Designing a minibinder against nitrilotriacetate monooxygenase component B

The target was nitrilotriacetate monooxygenase component B from an uncultured Thermomicrobiales bacterium: MTIPADLFRDVFSRWPTGAGVLTARVDGQAHGMVVGSFCSLSADPPLAMVSLGRVTRMHDLLAAADRFAVSILGAEQRTLLERFAGLDRRFDADRFTGLTTIETPSGLPVFPGALAWAECRLVAQHPGANYTIFVGELVEAGLGDAAEASPLLYFRRRVGSFAARDN

The starting design was an 82-residue minibinder: MKKIISKDEFIDLLLEVSDNYESYDPGYPINNLDYSDVLDKVIELFKEKYGGDPFKDDKKGYKKDFIDNPDKYIDEMKKRRK

Here is the predicted structure of the unmutated complex.
């Protein structure tokens, strides 16, 4: 018996996530895609993981690439989320048009206005049905200009931010 | 004459979905796009380009074949990206 897809989505919509922009460079061209699956795996060695759909362009790029970066989005960066989710088709030819980025040591674009960023070297891939789980070792990382800002959060199909409650 | 989707056109639409309609939707948890969602996007793109439904008289069975044998099509998509 298989859990219905709508129930699966309802259950996981109650698991709040952040959002990041995963970036890679292949043949001199930068690519980016929004991800909500970026999470820590281990502190020593410093490992993170991300899952990507096997049909996506980024999946193919990452399978061939040695490195990727993730910029963790702040509450004020909803426009980056929408851009890198492909929701603004004006930028289909180049999602980076008009954006301010800096480069990691290996030349990957990251967004200095984010909360934080990491550059990862690929160390493993694992099948997950129609997704692949990519494991990366953090080789460079930093806090962004908005390190103290509220995160961009995704909860119950809505974009929001964190507000701490008093104790 | 009613347009009949070819295998090459189906693969091209799959590539366009993968390039321009990635798996994230603000109303959904990220990474929950399944193969039927991909087909729904293909139908939307075909309707925009040509009108109609690419699978209404799908005598070639591409819709079912993609669901049952996704790696066959994903492998073709990879070849075209190179």
């Amino acid at each position: 018996m298989t859990i219905p897809a709508d129930l699966f989505r309802d259950v996981f919509s109650r698991w709040p996530t952040g959002a990041g922009v995963l970036t890679a460079r292949v043949d001199g061209q930068a690519h980016g895609m929004v991800v909500g699956s970026f999470c820590s795996l281990s502190a020593d060695p410093p490992l993170a993981m991300v899952s990507l759909g096997r049909v996506t362009r980024m999946h193919d790029l990452l399978a061939a690439a040695d490195r990727f970066a993730v910029s963790i989005l702040g509450a004020e960066q909803r426009t980056l989320l929408e851009r890198f989710a492909g929701l603004d088709r004006r930028f289909d030819a180049d999602r980076f048009t008009g954006l301010t980025t800096i480069e990691t040591p290996s030349g990957l674009p990251v967004f200095p206005g984010a909360l934080a960023w990491a550059e990862c070297r690929l160390v493993a891939q694992h099948p997950g049905a129609n997704y692949t789980i990519f494991v990366g070792e953090l080789v460079e990382a930093g806090l962004g200009d908005a390190a103290e800002a509220s995160p961009l959060l995704y909860f119950r199909r809505r974009v929001g931010s964190f507000a701490a409650r008093d104790n | 004459m009613k347009k009949i989707i070819s295998k090459d056109e189906f693969i091209d639409l799959l590539l366009e979905v993968s390039d321009n309609y990635e798996s994230y939707d603000p109303g959904y948890p990220i990474n929950n796009l399944d193969y039927s969602d991909v087909l729904d996007k293909v139908i939307e793109l075909f309707k925009e380009k040509y009108g109609g439904d690419p699978f209404k008289d799908d005598k070639k069975g591409y819709k079912k074949d993609f669901i049952d044998n996704p790696d066959k099509y994903i492998d073709e998509m990879k070849k075209r990206r190179k």

All structures and binding outcomes here were computed, and none was measured.

The binder sat with its first helix against target Thr56, Arg57 and Arg89, while a long loop ran across target Phe12, Tyr131 and Tyr154. Its second helix reached target Arg9 and Arg89, and its fourth lay along target Arg54 to Asp60. Each step was made on the incumbent, the best design so far.

Step 1. Y21R+L33Y changed two loop residues. Binder Tyr21 had packed and hydrogen-bonded against target Arg89, and Leu33 had made backbone hydrogen bonds to target Asn130 and Tyr131. The pair was predicted to bind better and became the incumbent. Arg21 gained a salt bridge to target Asp92, though close to the like-charged Arg89, and Tyr33 kept the backbone bonds. The bridge may have helped, but neither replacement was tested alone.

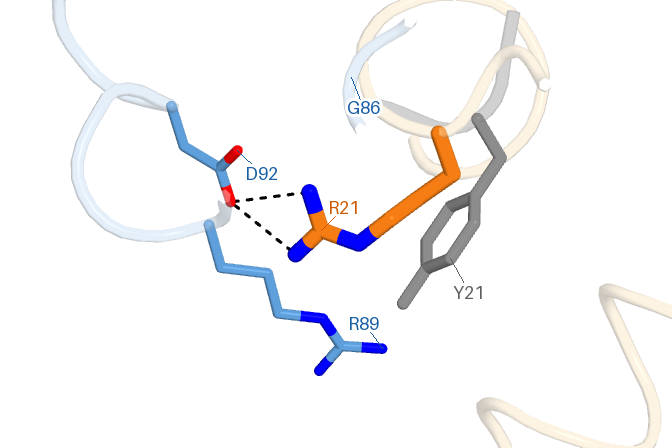
Y21R beside target Gly86, Arg89 and Asp92, with the old side chain gray, the new one orange and target residues blue. Dashes in these pictures mark polar contacts in a single prediction; the text follows the consensus of the predictions, so the two can differ.

Step 2. Consider S18G in the first helix, where binder Ser18 had packed against target Val55. It improved predicted binding and was carried forward. Gly18 formed a backbone-to-backbone hydrogen bond with target Arg57, suggesting that losing the side chain let the two chains approach more comfortably.

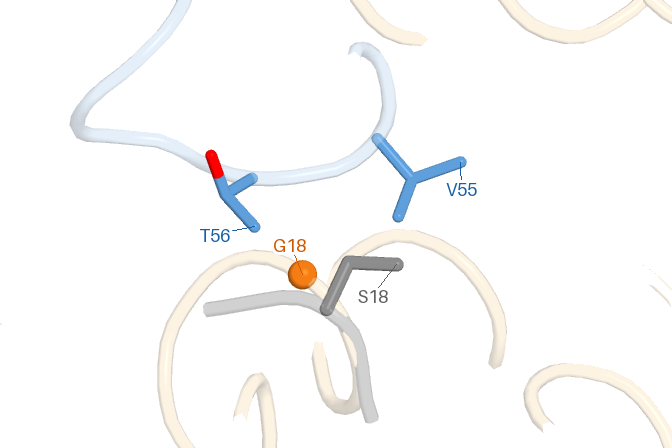
S18G with target Val55 and Thr56.

Step 3. R81M replaced a fourth-helix arginine that had hydrogen-bonded to the backbone of target Val55, packed on Arg57 and formed a salt bridge with Asp60. With methionine there, the binder was predicted to hold far more loosely, and the incumbent stayed. No reliable pose emerged. Methionine is long but lacks arginine's charge and hydrogen-bond donors, which this site probably needed.

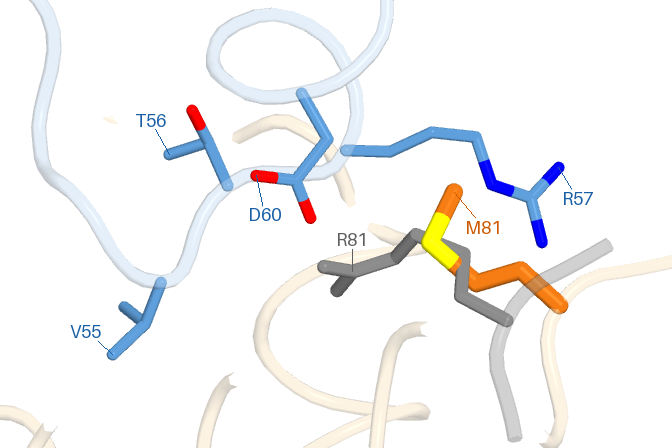
R81M with target Val55, Thr56, Arg57 and Asp60.

Step 4. Y28L+D37Q altered two binder contacts with target Arg9: packing by Tyr28 and a salt bridge from Asp37. Predicted binding was equivalent, so the incumbent remained. Leu28 packed on target Tyr154 and bonded to it through the backbone, while Gln37 hydrogen-bonded to Arg9. These contacts may have compensated for those lost.

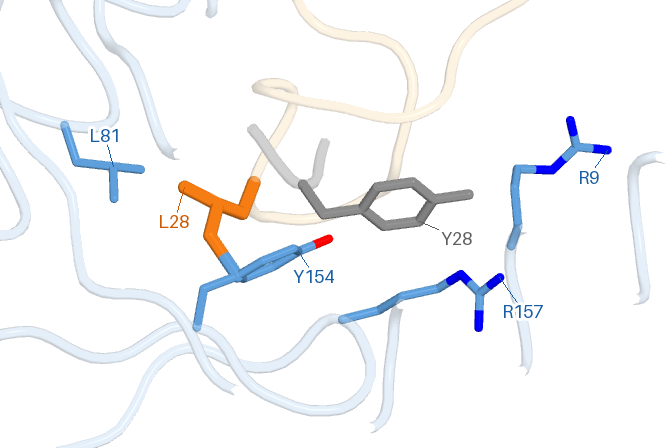
Y28L with target Arg9, Leu81, Tyr154 and Arg157.

Step 5. Take G18W+Y35E. Binder Gly18 had bonded to the backbone of target Arg57, and Tyr35, in the second helix, had packed on target Val55 and Asn130. The pair greatly worsened predicted binding and was dropped. The complex could not be placed with confidence. Tryptophan may have crowded a close approach, or glutamate may have served poorly against valine.

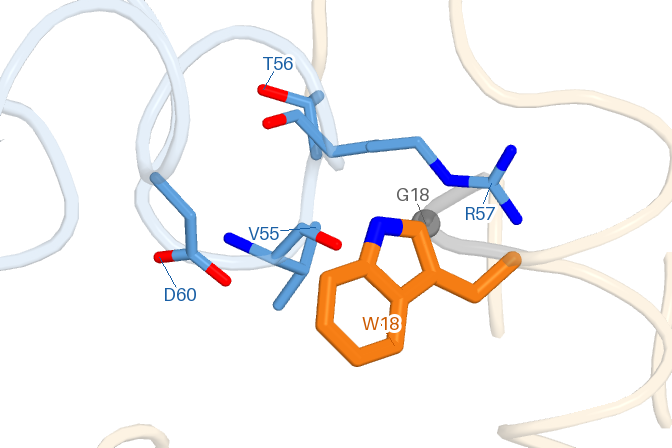
G18W with target Val55, Thr56, Arg57 and Asp60.

Step 6. S23V+Y33H changed loop residue Ser23, which had packed on target Ala85, and Tyr33, whose backbone had bonded to target Asn130 and Tyr131. This variant was expected to bind more loosely and was set aside. Val23 only grazed Ala85. His33 packed on target Phe8 and kept only the Asn130 bond, and binder Tyr35 left target Val55. Either replacement could have unsettled the loop.

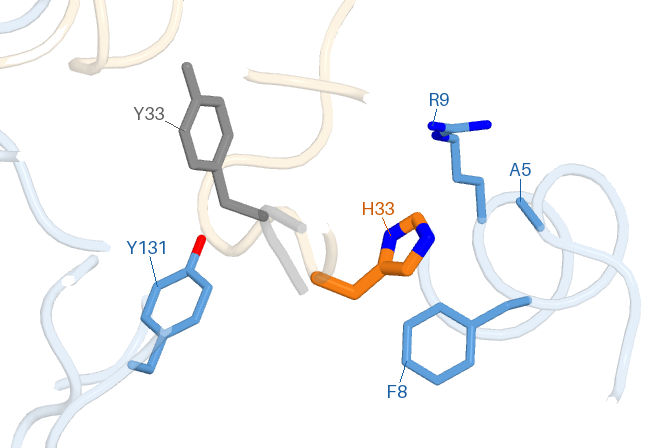
Y33H with target Ala5, Phe8, Arg9 and Tyr131, the old binder laid onto the new pose.

Step 7. D71R reversed the charge of a fourth-helix aspartate that had formed a salt bridge with target Arg54. Against the incumbent, the prediction was far worse, and the variant was discarded. It had no dependable pose, probably because an attractive pair had become two repelling arginines.

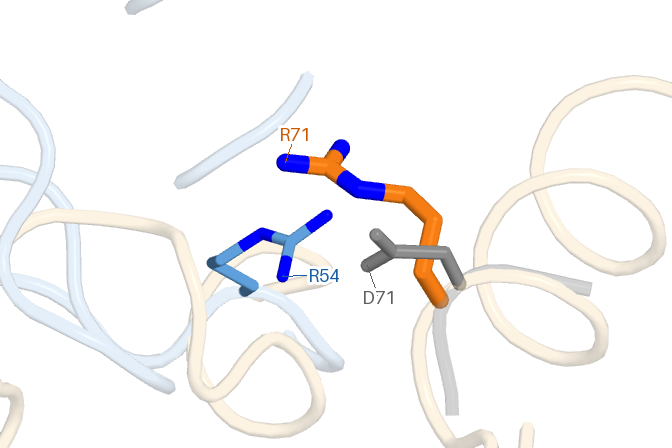
D71R with target Arg54, the variant laid onto the earlier design's pose.

Step 8. Consider D25N, at a binder loop position with no steady target contact. It left predicted binding about the same and was not kept. Asn25 likewise found no lasting partner, although binder Ile30 gained packing on target Val35. The charge here seemed to matter little at this stage.

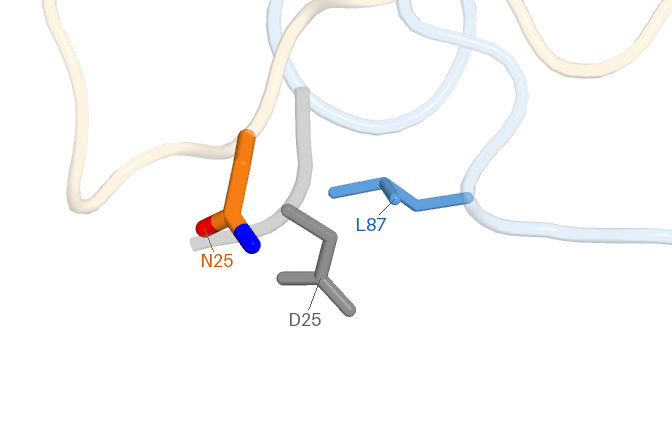
D25N with target Leu87.

Step 9. R81G removed the binder side chain that had engaged target Val55, Arg57 and Asp60. With glycine there, modelled binding was far looser, and the incumbent stood. No trustworthy pose was found. Glycine can weaken a helix, but the similar result with methionine pointed to the loss of arginine's polar contacts.

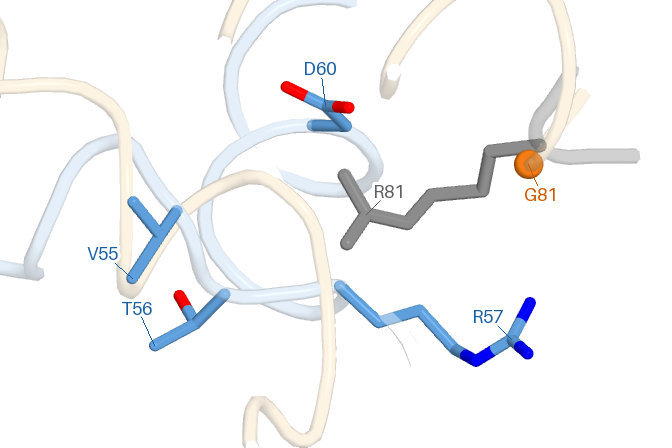
R81G with target Val55, Thr56, Arg57 and Asp60, the variant laid onto the earlier design's pose.

Step 10. G27E+D34S changed two loop residues. Binder Gly27 had made a backbone hydrogen bond to target Tyr154, and Asp34 a salt bridge with target Arg9. The pair was predicted to be better and became the incumbent. Glu27 only brushed target Tyr154 and Arg157, and Ser34 scarcely reached target Asn130. These contacts did not explain the gain.

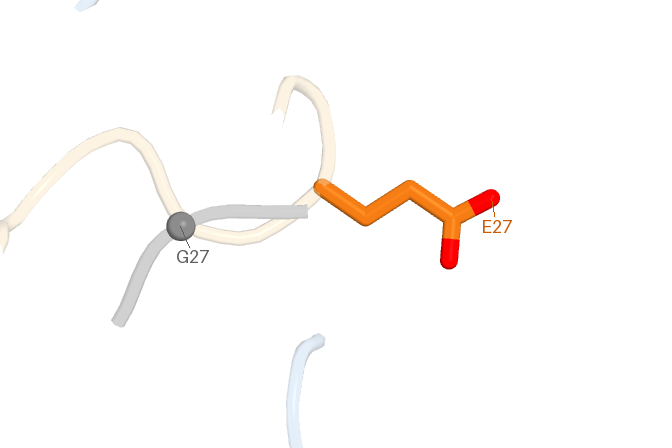
G27E, the old binder laid onto the new pose, with no target residue close enough to draw.

Step 11. Take D19E+P26V. Binder Asp19, in the first helix, had packed and formed a salt bridge with target Arg57, while loop residue Pro26 had grazed target Leu87. The pair worsened predicted binding and was dropped. Glu19 kept the bridge, and Val26 lightly touched target Tyr154 and Arg157. Binder Arg21 lost a hydrogen bond to the backbone of target Gly86, and Lys78 left target Asp60. A longer acid or a less rigid loop may have shifted the fit.

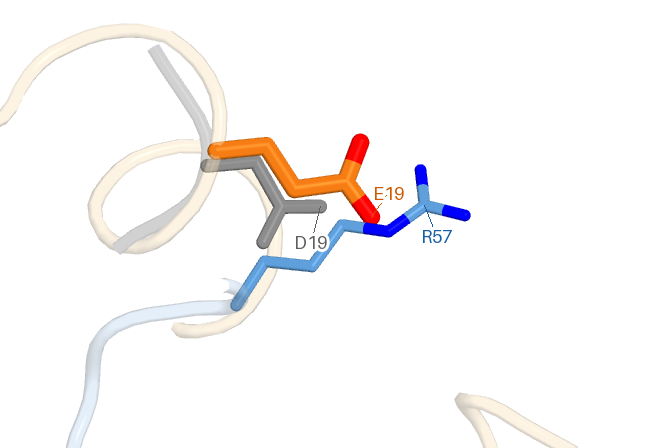
D19E with target Arg57.

Step 12. R21I+E22K replaced adjacent charged loop residues. Binder Arg21 had engaged target Gly86, Arg89 and Asp92, while Glu22 had packed on target Met33 and Thr56 and paired with Arg95. This variant was predicted to bind far more loosely and was discarded. Ile21 scarcely met Thr56, Lys22 packed on target Leu87, and binder Gly18 lost its backbone bond. Losing both salt bridges was a likely cause, though their shares were unresolved.

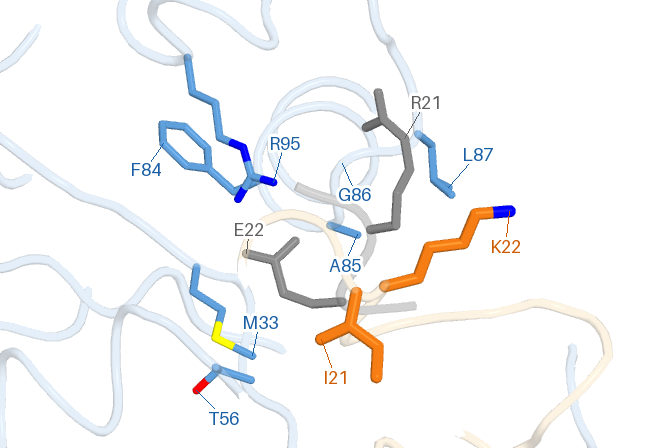
R21I+E22K with target Met33, Thr56, Phe84, Ala85, Gly86, Leu87 and Arg95.

Step 13. R21Y+Y33I restored the original tyrosine in place of binder Arg21, partner of target Gly86, Arg89 and Asp92, and replaced Tyr33, backbone-bonded to target Asn130 and Tyr131. The prediction was worse than for the incumbent, which stayed. Tyr21 again packed and hydrogen-bonded against Arg89, and Ile33 kept both backbone bonds. The lost Asp92 bridge could account for this, as could the missing ring at binder position 33.

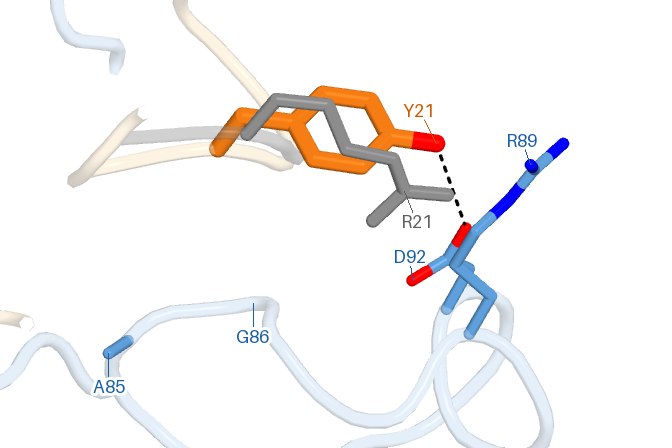
R21Y with target Ala85, Gly86, Arg89 and Asp92.

Step 14. Consider N20F in the first helix, where binder Asn20 had packed on target Asp92 and made a backbone hydrogen bond to Arg95. It left predicted binding essentially unchanged and was not adopted. Phe20 kept both contacts, suggesting that neither required a particular side chain.

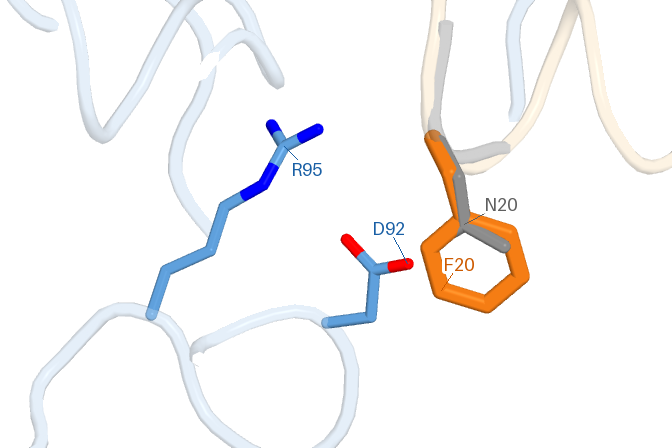
N20F with target Asp92 and Arg95.

Step 15. L45E replaced a second-helix leucine that had only grazed target Arg89. With glutamate there, the binder was predicted to hold more tightly, and it became the incumbent. Glu45 formed a salt bridge with Arg89, while binder Glu48 lost its own. Binder Tyr28, Asn31 and Asn32 gained packing on target Ser13, Arg9 and Tyr131, respectively, though Tyr28 lost a backbone bond to target Tyr154. Glu45 was perhaps the better-placed partner for the arginine.

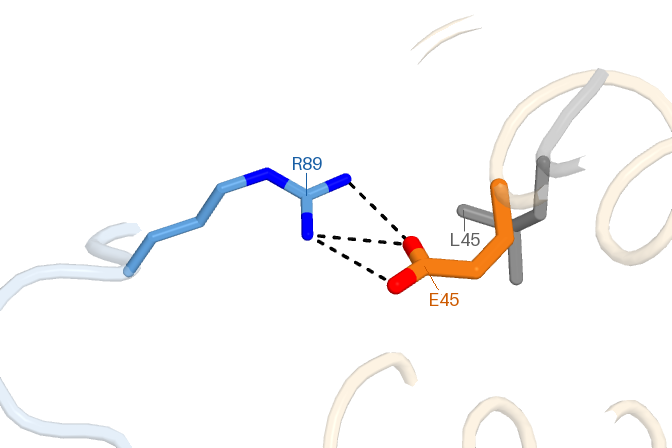
L45E with target Arg89.

The best design carried S18G+Y21R+G27E+L33Y+D34S+L45E and was predicted to bind far better than the start, with a confidently modelled interface: MKKIISKDEFIDLLLEVGDNRESYDPEYPINNYSYSDVLDKVIEEFKEKYGGDPFKDDKKGYKKDFIDNPDKYIDEMKKRRK

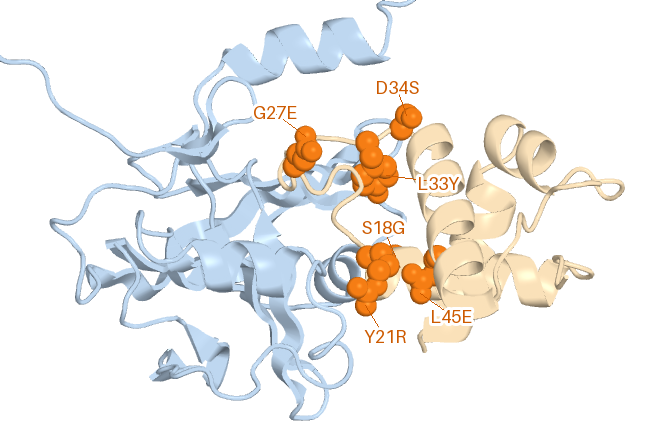
The final complex, with the target pale blue, the binder pale orange and side chains that differ from the start as orange spheres.

The predictions favored matching charges across this arginine-rich surface. The clearest evidence was for binder Asp71 against target Arg54, Arg81 against target Asp60 and the nearby backbone, and Glu45 against target Arg89. They also favored Gly18, where the backbones met. Evidence from paired replacements supported Arg21 near target Asp92, Glu22 near target Arg95, and tyrosines at binder positions 33 and 35, which finally packed around target Val55, Asn130 and Tyr131. Binder positions 20 and 25 tolerated the replacements tried. The changes to avoid were a positive charge at binder position 71, loss of its Arg81 and, less certainly, bulk at 18 or loss of the salt bridges at 21 and 22.